Binder substitutions against a Georgenia STAS domain protein

The starting design is an 88-residue minibinder that lays its second and third helices against a STAS domain-containing protein from Georgenia. Every structure and every statement about binding here comes from computation, and none from experiment.

Target sequence: MMPTGQTARSRHEAGAVALLTTEGAVRLVLSGPIDQLCAADVDAAVGEAVASGLPVEVDTRHVTFMDTAGVAALQSLTAAFPLRATFVTPTDLVRFLLQVTHLDESVEIAPET

Starting design: SFWEEKKEKIEELRERLEEAKEKAKEQGNKSLLNVVEDFERNLERIEKRVEARDEKEAEYIEKRISDLEKYVEEAEKMLEEEEEARNQ

A model of the two together, with the target as the first chain:
Amino acid sequence: MMPTGQTARSRHEAGAVALLTTEGAVRLVLSGPIDQLCAADVDAAVGEAVASGLPVEVDTRHVTFMDTAGVAALQSLTAAFPLRATFVTPTDLVRFLLQVTHLDESVEIAPET
Amino acid sequence: SFWEEKKEKIEELRERLEEAKEKAKEQGNKSLLNVVEDFERNLERIEKRVEARDEKEAEYIEKRISDLEKYVEEAEKMLEEEEEARNQ
Repeated sequence: MMPTGQTARSRHEAGAVALLTTEGAVRLVLSGPIDQLCAADVDAAVGEAVASGLPVEVDTRHVTFMDTAGVAALQSLTAAFPLRATFVTPTDLVRFLLQVTHLDESVEIAPET
Repeated sequence: SFWEEKKEKIEELRERLEEAKEKAKEQGNKSLLNVVEDFERNLERIEKRVEARDEKEAEYIEKRISDLEKYVEEAEKMLEEEEEARNQ
């Protein structure tokens, strides 16, 4: 899916989100700066993941930044499901960002080895 | 000018990140060291955009610098709190 709002901002490194189906789960793969430029795409992908009715895993290994708009887009998972989304193997950067924006209170984090 | 102001802010943040990196190393805080290094990489990407001086990117660049500065402040706060605890 191509972001519809990229034409005026095509010279930025743009954040992206993809939905993948794994065995028994939906995986949201986030990459780049997860900020206001891609927040609507993240929100749409979250909505699709919720609509699937499957457990949701969030893969953030390629995230380079996340602001409060990106965090707000992810919070809709906990509002729509009784179960929390799981962040799989988050980097130190992602752990820091989840903590300072308080999203860590709303999600599960799979531990790193 | 706007671009000159952003270049000055970028240099300020670079110096703050270098100091934060040294403090994280001294404290043995590998997690925060990794975070500061990621912020340095983010700053480098922003710097390239500022050097291009593309007026269409100005608002986005300003937002990115502002958000990065807020997170640098949070990292500095964590380092200062640990420093104070160790001096008790």

Target residues are labelled as such throughout, and all others belong to the binder. In the middle of the interface, L32, V35, F39, L68, Y71, A75 and M78 cover a hydrophobic patch formed by target F65, L93, F96, L97 and V100. At one end, S31 and N34 hydrogen-bond to target D92. At the other, R45, R49 and Y60 meet the loops carrying target H12, E13, D35 and L37. Each mutant is compared with the parent sequence, meaning the best design up to that point.

1. Y60F ranks higher than the starting design. On helix 3, the tyrosine hydrogen-bonds to target D35 and rests against target D35 and L37. Phenylalanine has no hydroxyl for that bond and settles against target H12 and L37. The bond may be worth less than the cost of taking a hydroxyl out of water, which would favor a plain ring here. F60 is carried forward.

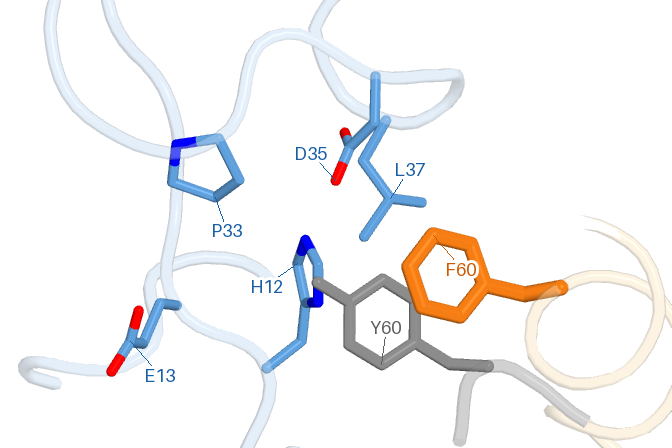
Y60F beside target H12, D35 and L37, with the old side chain in gray, the new one in orange and target residues in blue. Dashes in these pictures mark polar contacts in a single prediction; some don't hold up in repeat predictions, and the text doesn't count them.

2. L68E leaves predicted affinity about where it was. The helix 3 leucine lies against target F65, whereas glutamate only grazes that ring. Since even a charged replacement is tolerated, this contact probably contributes little. The parent sequence keeps L68.

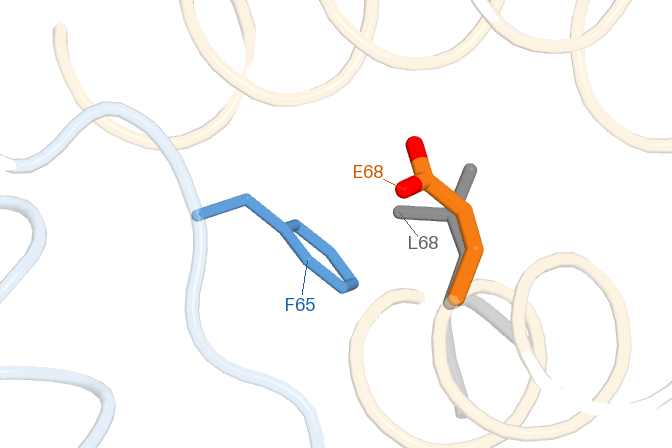
L68E next to target F65.

3. Y71K is predicted to impair binding severely. Y71 reaches from helix 3 to target F65, L97 and V100 and hydrogen-bonds to the backbone of target M66. The lysine mutant cannot be placed reliably on the target, so its contacts are unknown. A flexible, charged chain is presumably a poor substitute for a broad ring on this hydrophobic surface. Y71 stays.

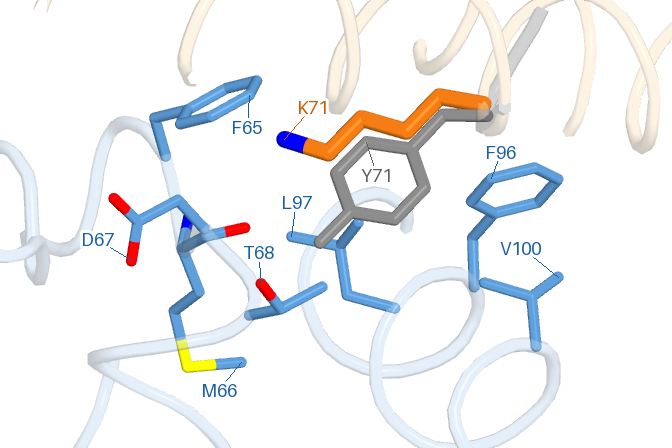
Y71K laid onto the parent's pose, near target F65, M66, L97 and V100.

4. With D67R, predicted affinity falls sharply. Binder D67, on helix 3, sits close to the like charge of target D67, yet it hydrogen-bonds to the side chain and backbone of target T68. Arginine removes the repulsion and still bonds to target T68, but loses the backbone bond. K63 also loses its bond to target T68, and F39 leaves target F65. The fit of a short side chain may matter more here than pairing opposite charges, and D67 is retained.

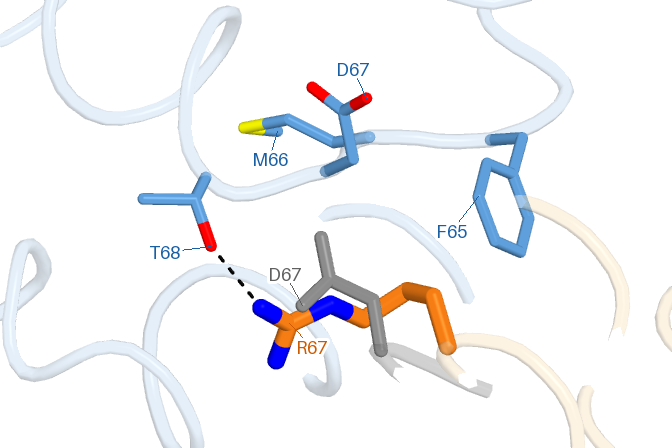
D67R among target F65, D67 and T68.

5. L32Y/F39Y/R49E/R64S ranks far lower. In the parent sequence, L32 touches target F96, F39 spans target F65, L93 and F96, R49 meets target H12, and R64 forms a salt bridge with target D35. No dependable binding arrangement emerges for the mutant. Hydroxyls on the hydrophobic patch or a more negative charge near the acidic loops could be responsible, but their effects cannot be separated. None of these substitutions is kept.

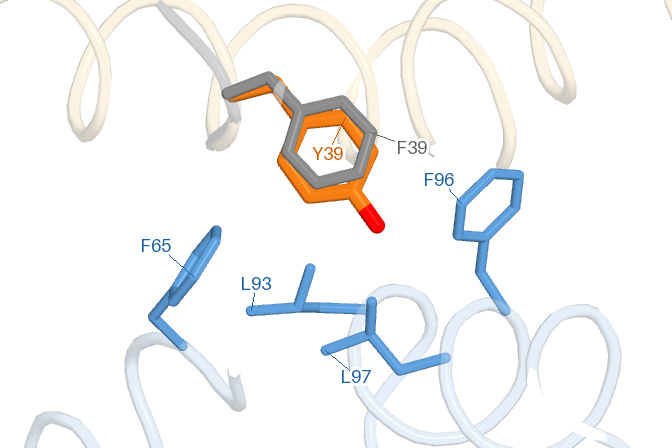
F39Y superimposed on the parent's pose, with target F65, L93, F96 and L97.

6. R49L/F60Y/K63S/M78L ranks about level with the parent sequence, which stands. L49 contacts target R11 as well as target H12, Y60 regains its bond to target D35, and L78 takes over the methionine's contact with target F96. The short S63 hardly reaches target Q36, and neither position 63 nor binder D67 now bonds to target T68. Gains and losses may cancel, or each may simply be small.

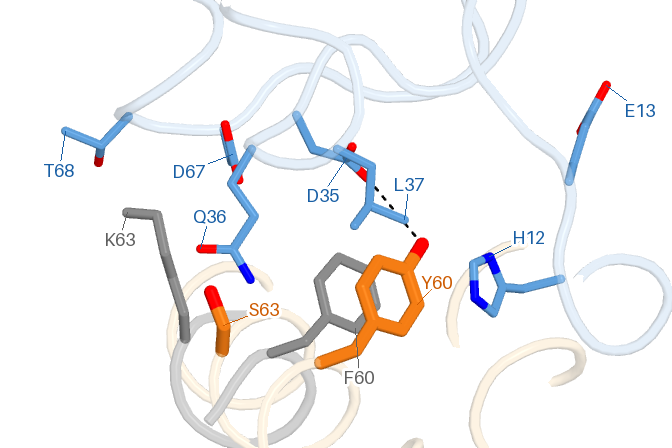
F60Y and K63S with target H12, D35, Q36, L37 and T68.

7. V35I/F39I/R45M/F60L is predicted to impair binding. I35 preserves the valine's contacts with target D92 and F96, but I39 only brushes target F96, M45 gives up the salt bridge to target E13, and L60 trades target H12 and L37 for target D35. S31 also loses its bond to target D92, although R49 gains a salt bridge to target E13. Thinner hydrophobic coverage is a plausible cause, but no single substitution can be blamed. The mutant is dropped.

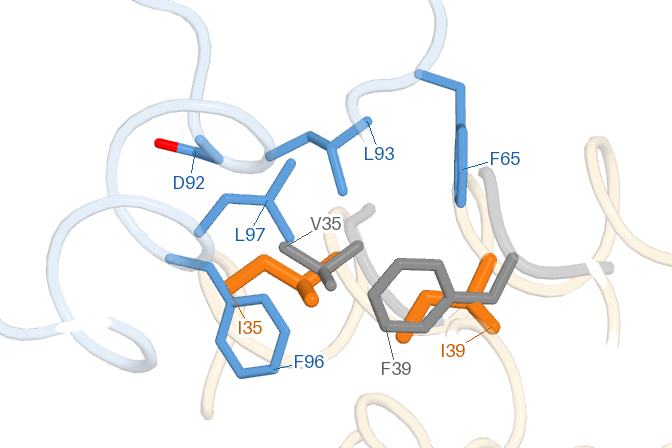
V35I and F39I facing target F65, D92, L93 and F96.

8. Predicted affinity rises with R64Q. The helix 3 arginine forms a salt bridge with target D35 and leans on target F65, while glutamine hydrogen-bonds to target D67 instead. F60 picks up target Q36, and N42 loses its bond to the backbone of target T64. One reading is that a bulky charged group is costly to bury here, even with a salt bridge to offset it. Q64 joins F60 in the parent sequence.

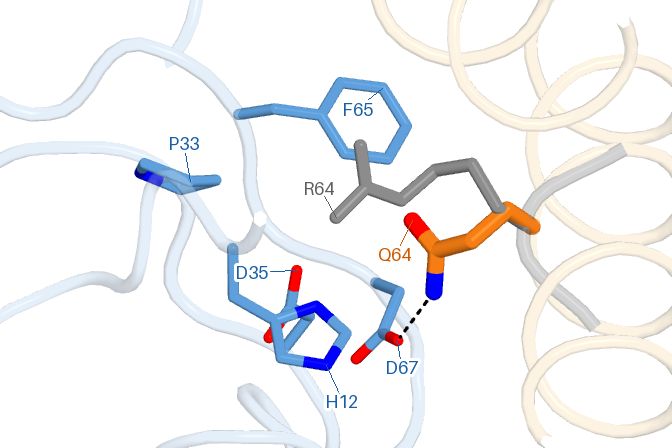
R64Q near target D35, F65 and D67.

9. S31A ranks far lower. The helix 2 serine hydrogen-bonds to target D92, and alanine, lacking the hydroxyl, makes no lasting contact with the target. This suggests that a polar group matters at this end of the interface, though it does not show that this particular bond is required. S31 remains.

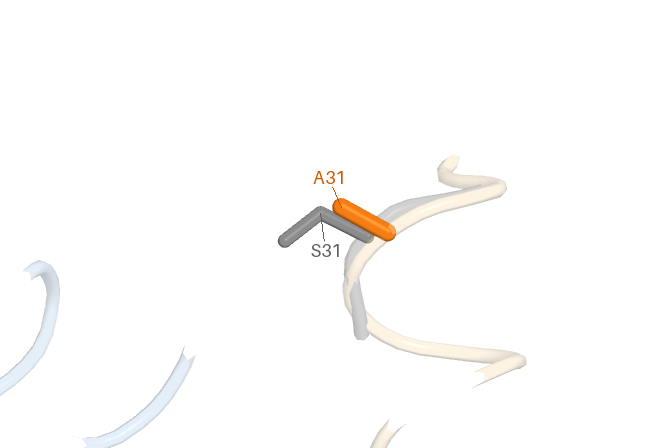
S31A with the old binder laid onto the new pose and no target residue near enough to draw.

10. S31T/K56R/Q64N/Y71W lowers predicted affinity. T31 touches target D92 without the serine's hydrogen bond, and position 56 has no stable contact before or after. N64 bonds to the backbone of target T68 in place of target D67. W71 keeps target L97 and adds target D67, T68 and V71, but leaves target F65, M66 and V100. The whole binder shifts, taking F39 off target F65 and F60 off target D35 and L37. That displacement may explain the loss, though its source is not isolated. The parent sequence is unchanged.

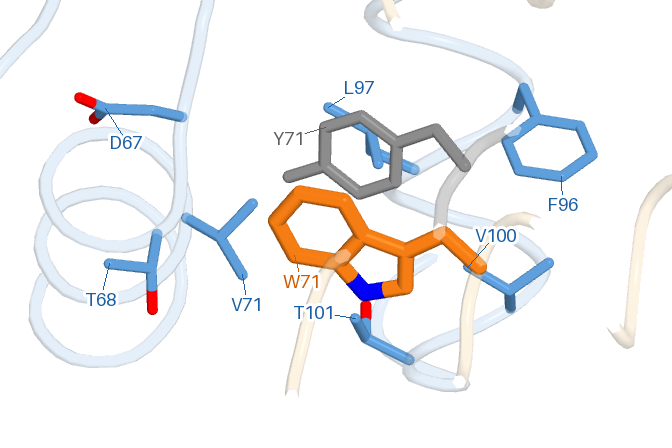
Y71W with target D67, T68, V71 and L97.

11. R49L/E57D/F60Y/Y71W is predicted to improve binding. L49 adds target R11 to the existing contact with target H12. Where E57 scarcely reaches target H12, D57 hydrogen-bonds to it and forms a salt bridge with target R11. Y60 adds a bond to target D35 and contact with target H12. W71 now preserves the tyrosine's contacts, including the backbone bond to target M66, and extends to target T68 and T101. Because R49L and F60Y also appear in mutant 6, and Y71W in mutant 10, the benefit may depend on D57 or on the combination. All four substitutions enter the parent sequence.

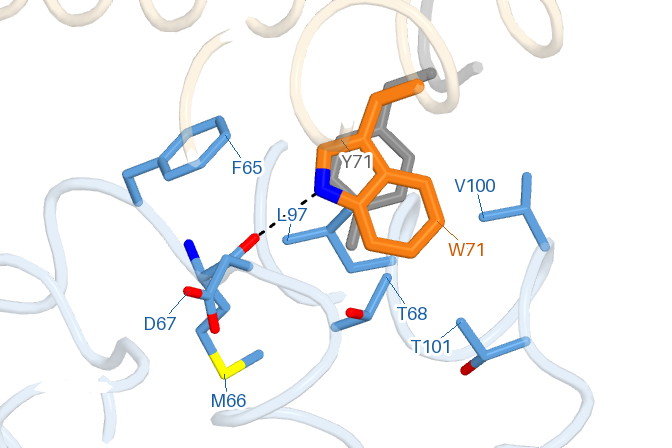
Y71W with target F65, M66, T68, L97, V100 and T101.

12. Predicted affinity falls steeply for S31N/N34H/E55P/L68M. In the parent sequence, S31 and N34 hydrogen-bond to target D92, L68 touches target F65, and E55 has no regular partner on the target. The mutant's placement is too uncertain to give contacts. It may disturb the polar grip on target D92, and proline could alter the start of helix 3, but neither idea is tested alone. The set is discarded.

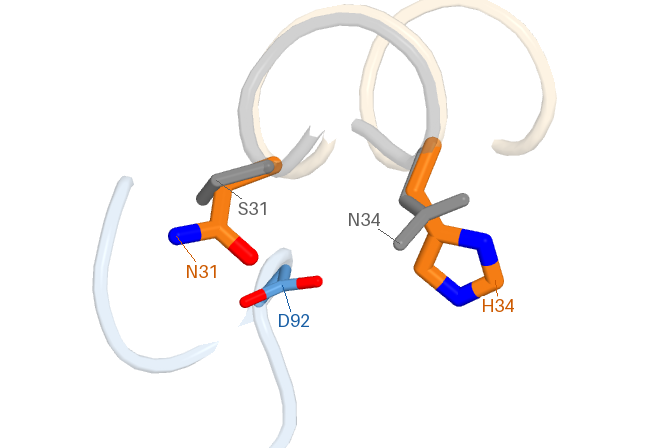
S31N and N34H overlaid on the parent's pose, beside target D92.

13. L49S is predicted to impair binding greatly. The leucine, toward the end of helix 2, rests on target R11 and H12, while serine holds on to neither. The binder shifts, D54 and D57 lose their salt bridges to target R11, and F39 parts from target F65. Arginine also serves at position 49 in earlier designs, so the likely need is enough aliphatic bulk to support this end of the interface. L49 is kept.

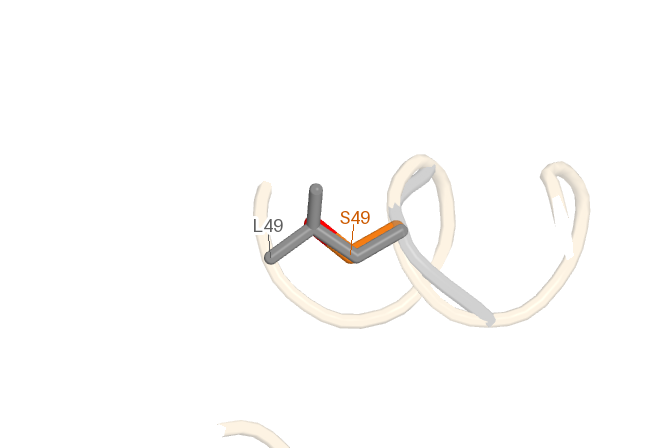
L49S with the old binder superimposed on the new pose, where no target residue is close enough to show.

14. V35W/F39M/K56W/W71V ranks far below the parent sequence and is set aside. V35, F39 and W71 normally cover much of the hydrophobic patch, and K56 touches target M2. The mutant yields no trustworthy model of the complex. Shrinking residue 71 probably uncovers the patch, and tryptophan at 35 may crowd target D92 and F96, but the individual effects are unknown.

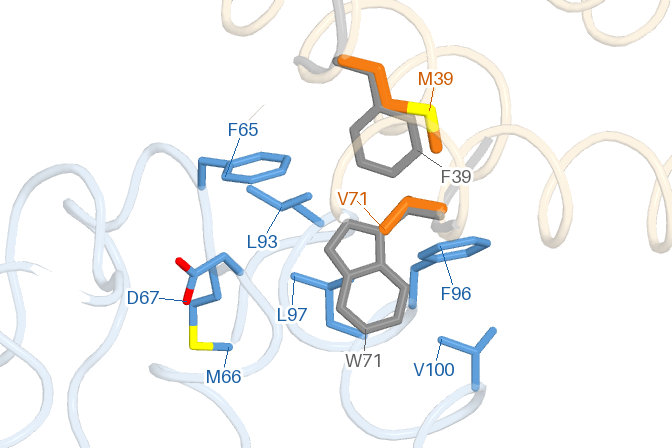
W71V and F39M placed on the parent's pose, with target F65, M66, F96, L97 and V100.

15. F39M alone makes little difference to predicted affinity. Methionine retains target F96 but gives up the ring's contacts with target F65 and L93. Elsewhere, E74 gains target F96 and D57 loses its bond to target H12. This helix 2 position apparently does not need an aromatic ring, so F39M by itself is unlikely to explain mutant 14. F39 stays in place.

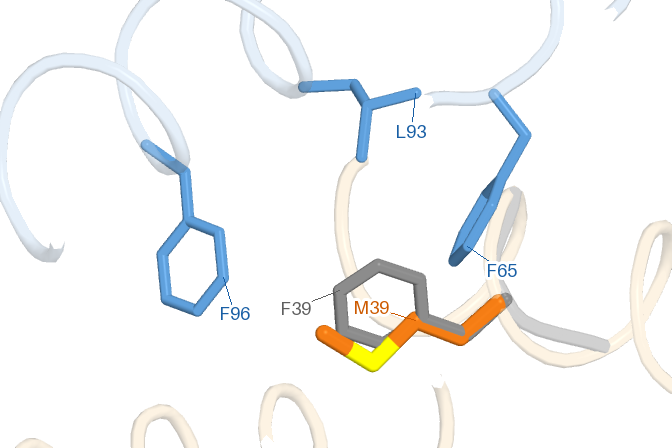
F39M against target F65, L93 and F96.

16. Q64F ranks about the same as the parent sequence. Glutamine here hydrogen-bonds to target Q36 and D67, whereas phenylalanine lies against target F65, and N42 recovers its bond to the backbone of target T64. Polar and hydrophobic contacts seem interchangeable at this position, hinting that the gain in mutant 8 owes more to removing arginine than to a specific new bond. Q64 is retained.

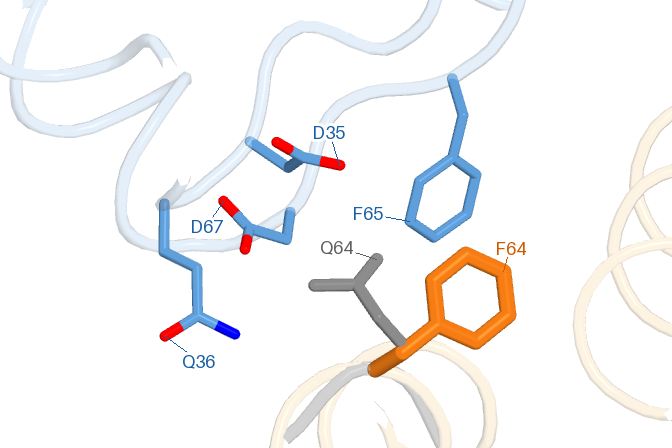
Q64F among target Q36, F65 and D67.

17. D67H ranks lower. Histidine relieves the like-charge pairing with target D67 and keeps a hydrogen bond to target T68. As with arginine, however, the backbone bond disappears, along with the bond from K63 to target T68. Mutant 6 loses these bonds without a net penalty, so they are not a full explanation. Both replacements are larger than aspartate and lack its negative charge, and either feature could matter. Binder D67 stays.

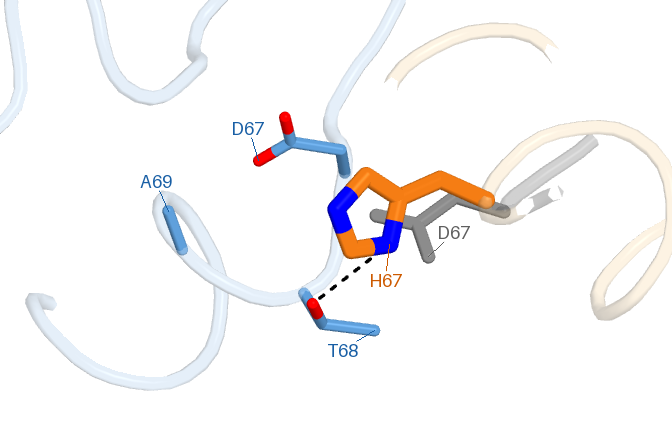
D67H alongside target D67, T68 and A69.

18. S31D has no clear effect on predicted binding. Aspartate touches target D92, replacing the serine's hydrogen bond with a close pair of negative charges. The contacts do not explain why this is tolerated when alanine is not, although a small polar residue may help shape the start of helix 2. The parent sequence keeps serine.

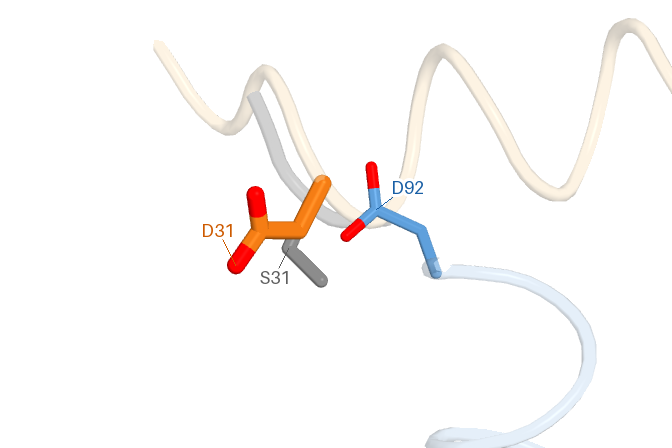
S31D next to target D92.

19. Predicted affinity holds roughly steady with F39L/N42A/L49I/S66N. L39 keeps target F65 but loses target L93 and F96, and A42 touches target F65 as the asparagine does. I49 holds target H12 while losing target R11, which K56 now contacts. Position 66 has no persistent contact in either form. The result is consistent with some freedom among hydrophobic side chains at 39 and 49, and these substitutions are not adopted.

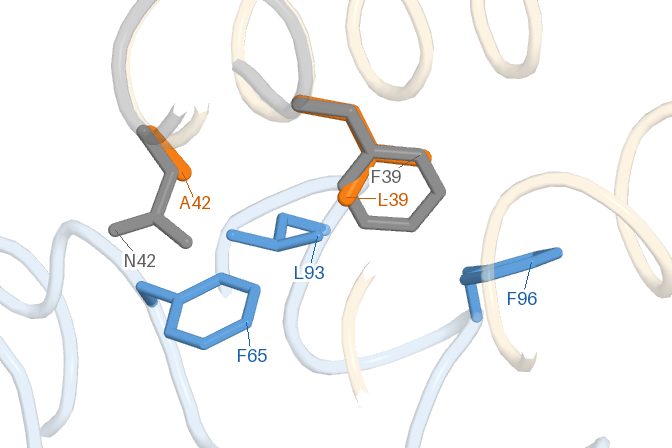
F39L and N42A with target F65, L93 and F96.

The best design overall is mutant 11, which differs from the start by R49L/E57D/R64Q/Y71W, position 60 having returned to tyrosine. It ranks far higher than the starting design, and its interface is predicted with confidence.

Final design: SFWEEKKEKIEELRERLEEAKEKAKEQGNKSLLNVVEDFERNLERIEKLVEARDEKDAEYIEKQISDLEKWVEEAEKMLEEEEEARNQ

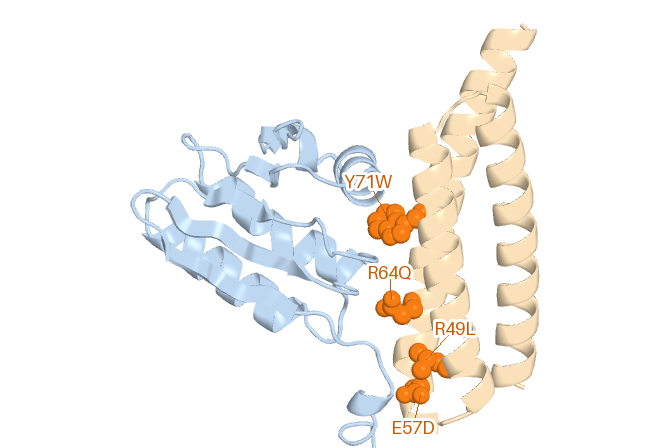
The whole final complex, with the target in pale blue, the binder in pale orange and side chains that differ from the start as orange spheres.

The predictions favor a large aromatic residue at binder position 71, tyrosine or tryptophan, that covers target F65, L97 and V100 while hydrogen-bonding to the backbone of target M66. They favor aspartate at 67 against target T68, despite the neighbouring negative charge, and a small polar residue at 31 beside target D92. Near target R11 and H12, they favor aliphatic bulk at 49, which the best design combines with salt bridges from D54 and D57, although E57D is never tested alone.

Other positions allow more choice. Position 64 does well with neutral glutamine or phenylalanine, position 39 accepts methionine or, in combination, leucine, and position 68 tolerates glutamate. Position 60 is aromatic in every parent sequence, with phenylalanine ahead in the only direct comparison. The substitutions to avoid, each predicted to impair binding on its own, are lysine at 71, arginine or histidine at 67, alanine at 31 and serine at 49.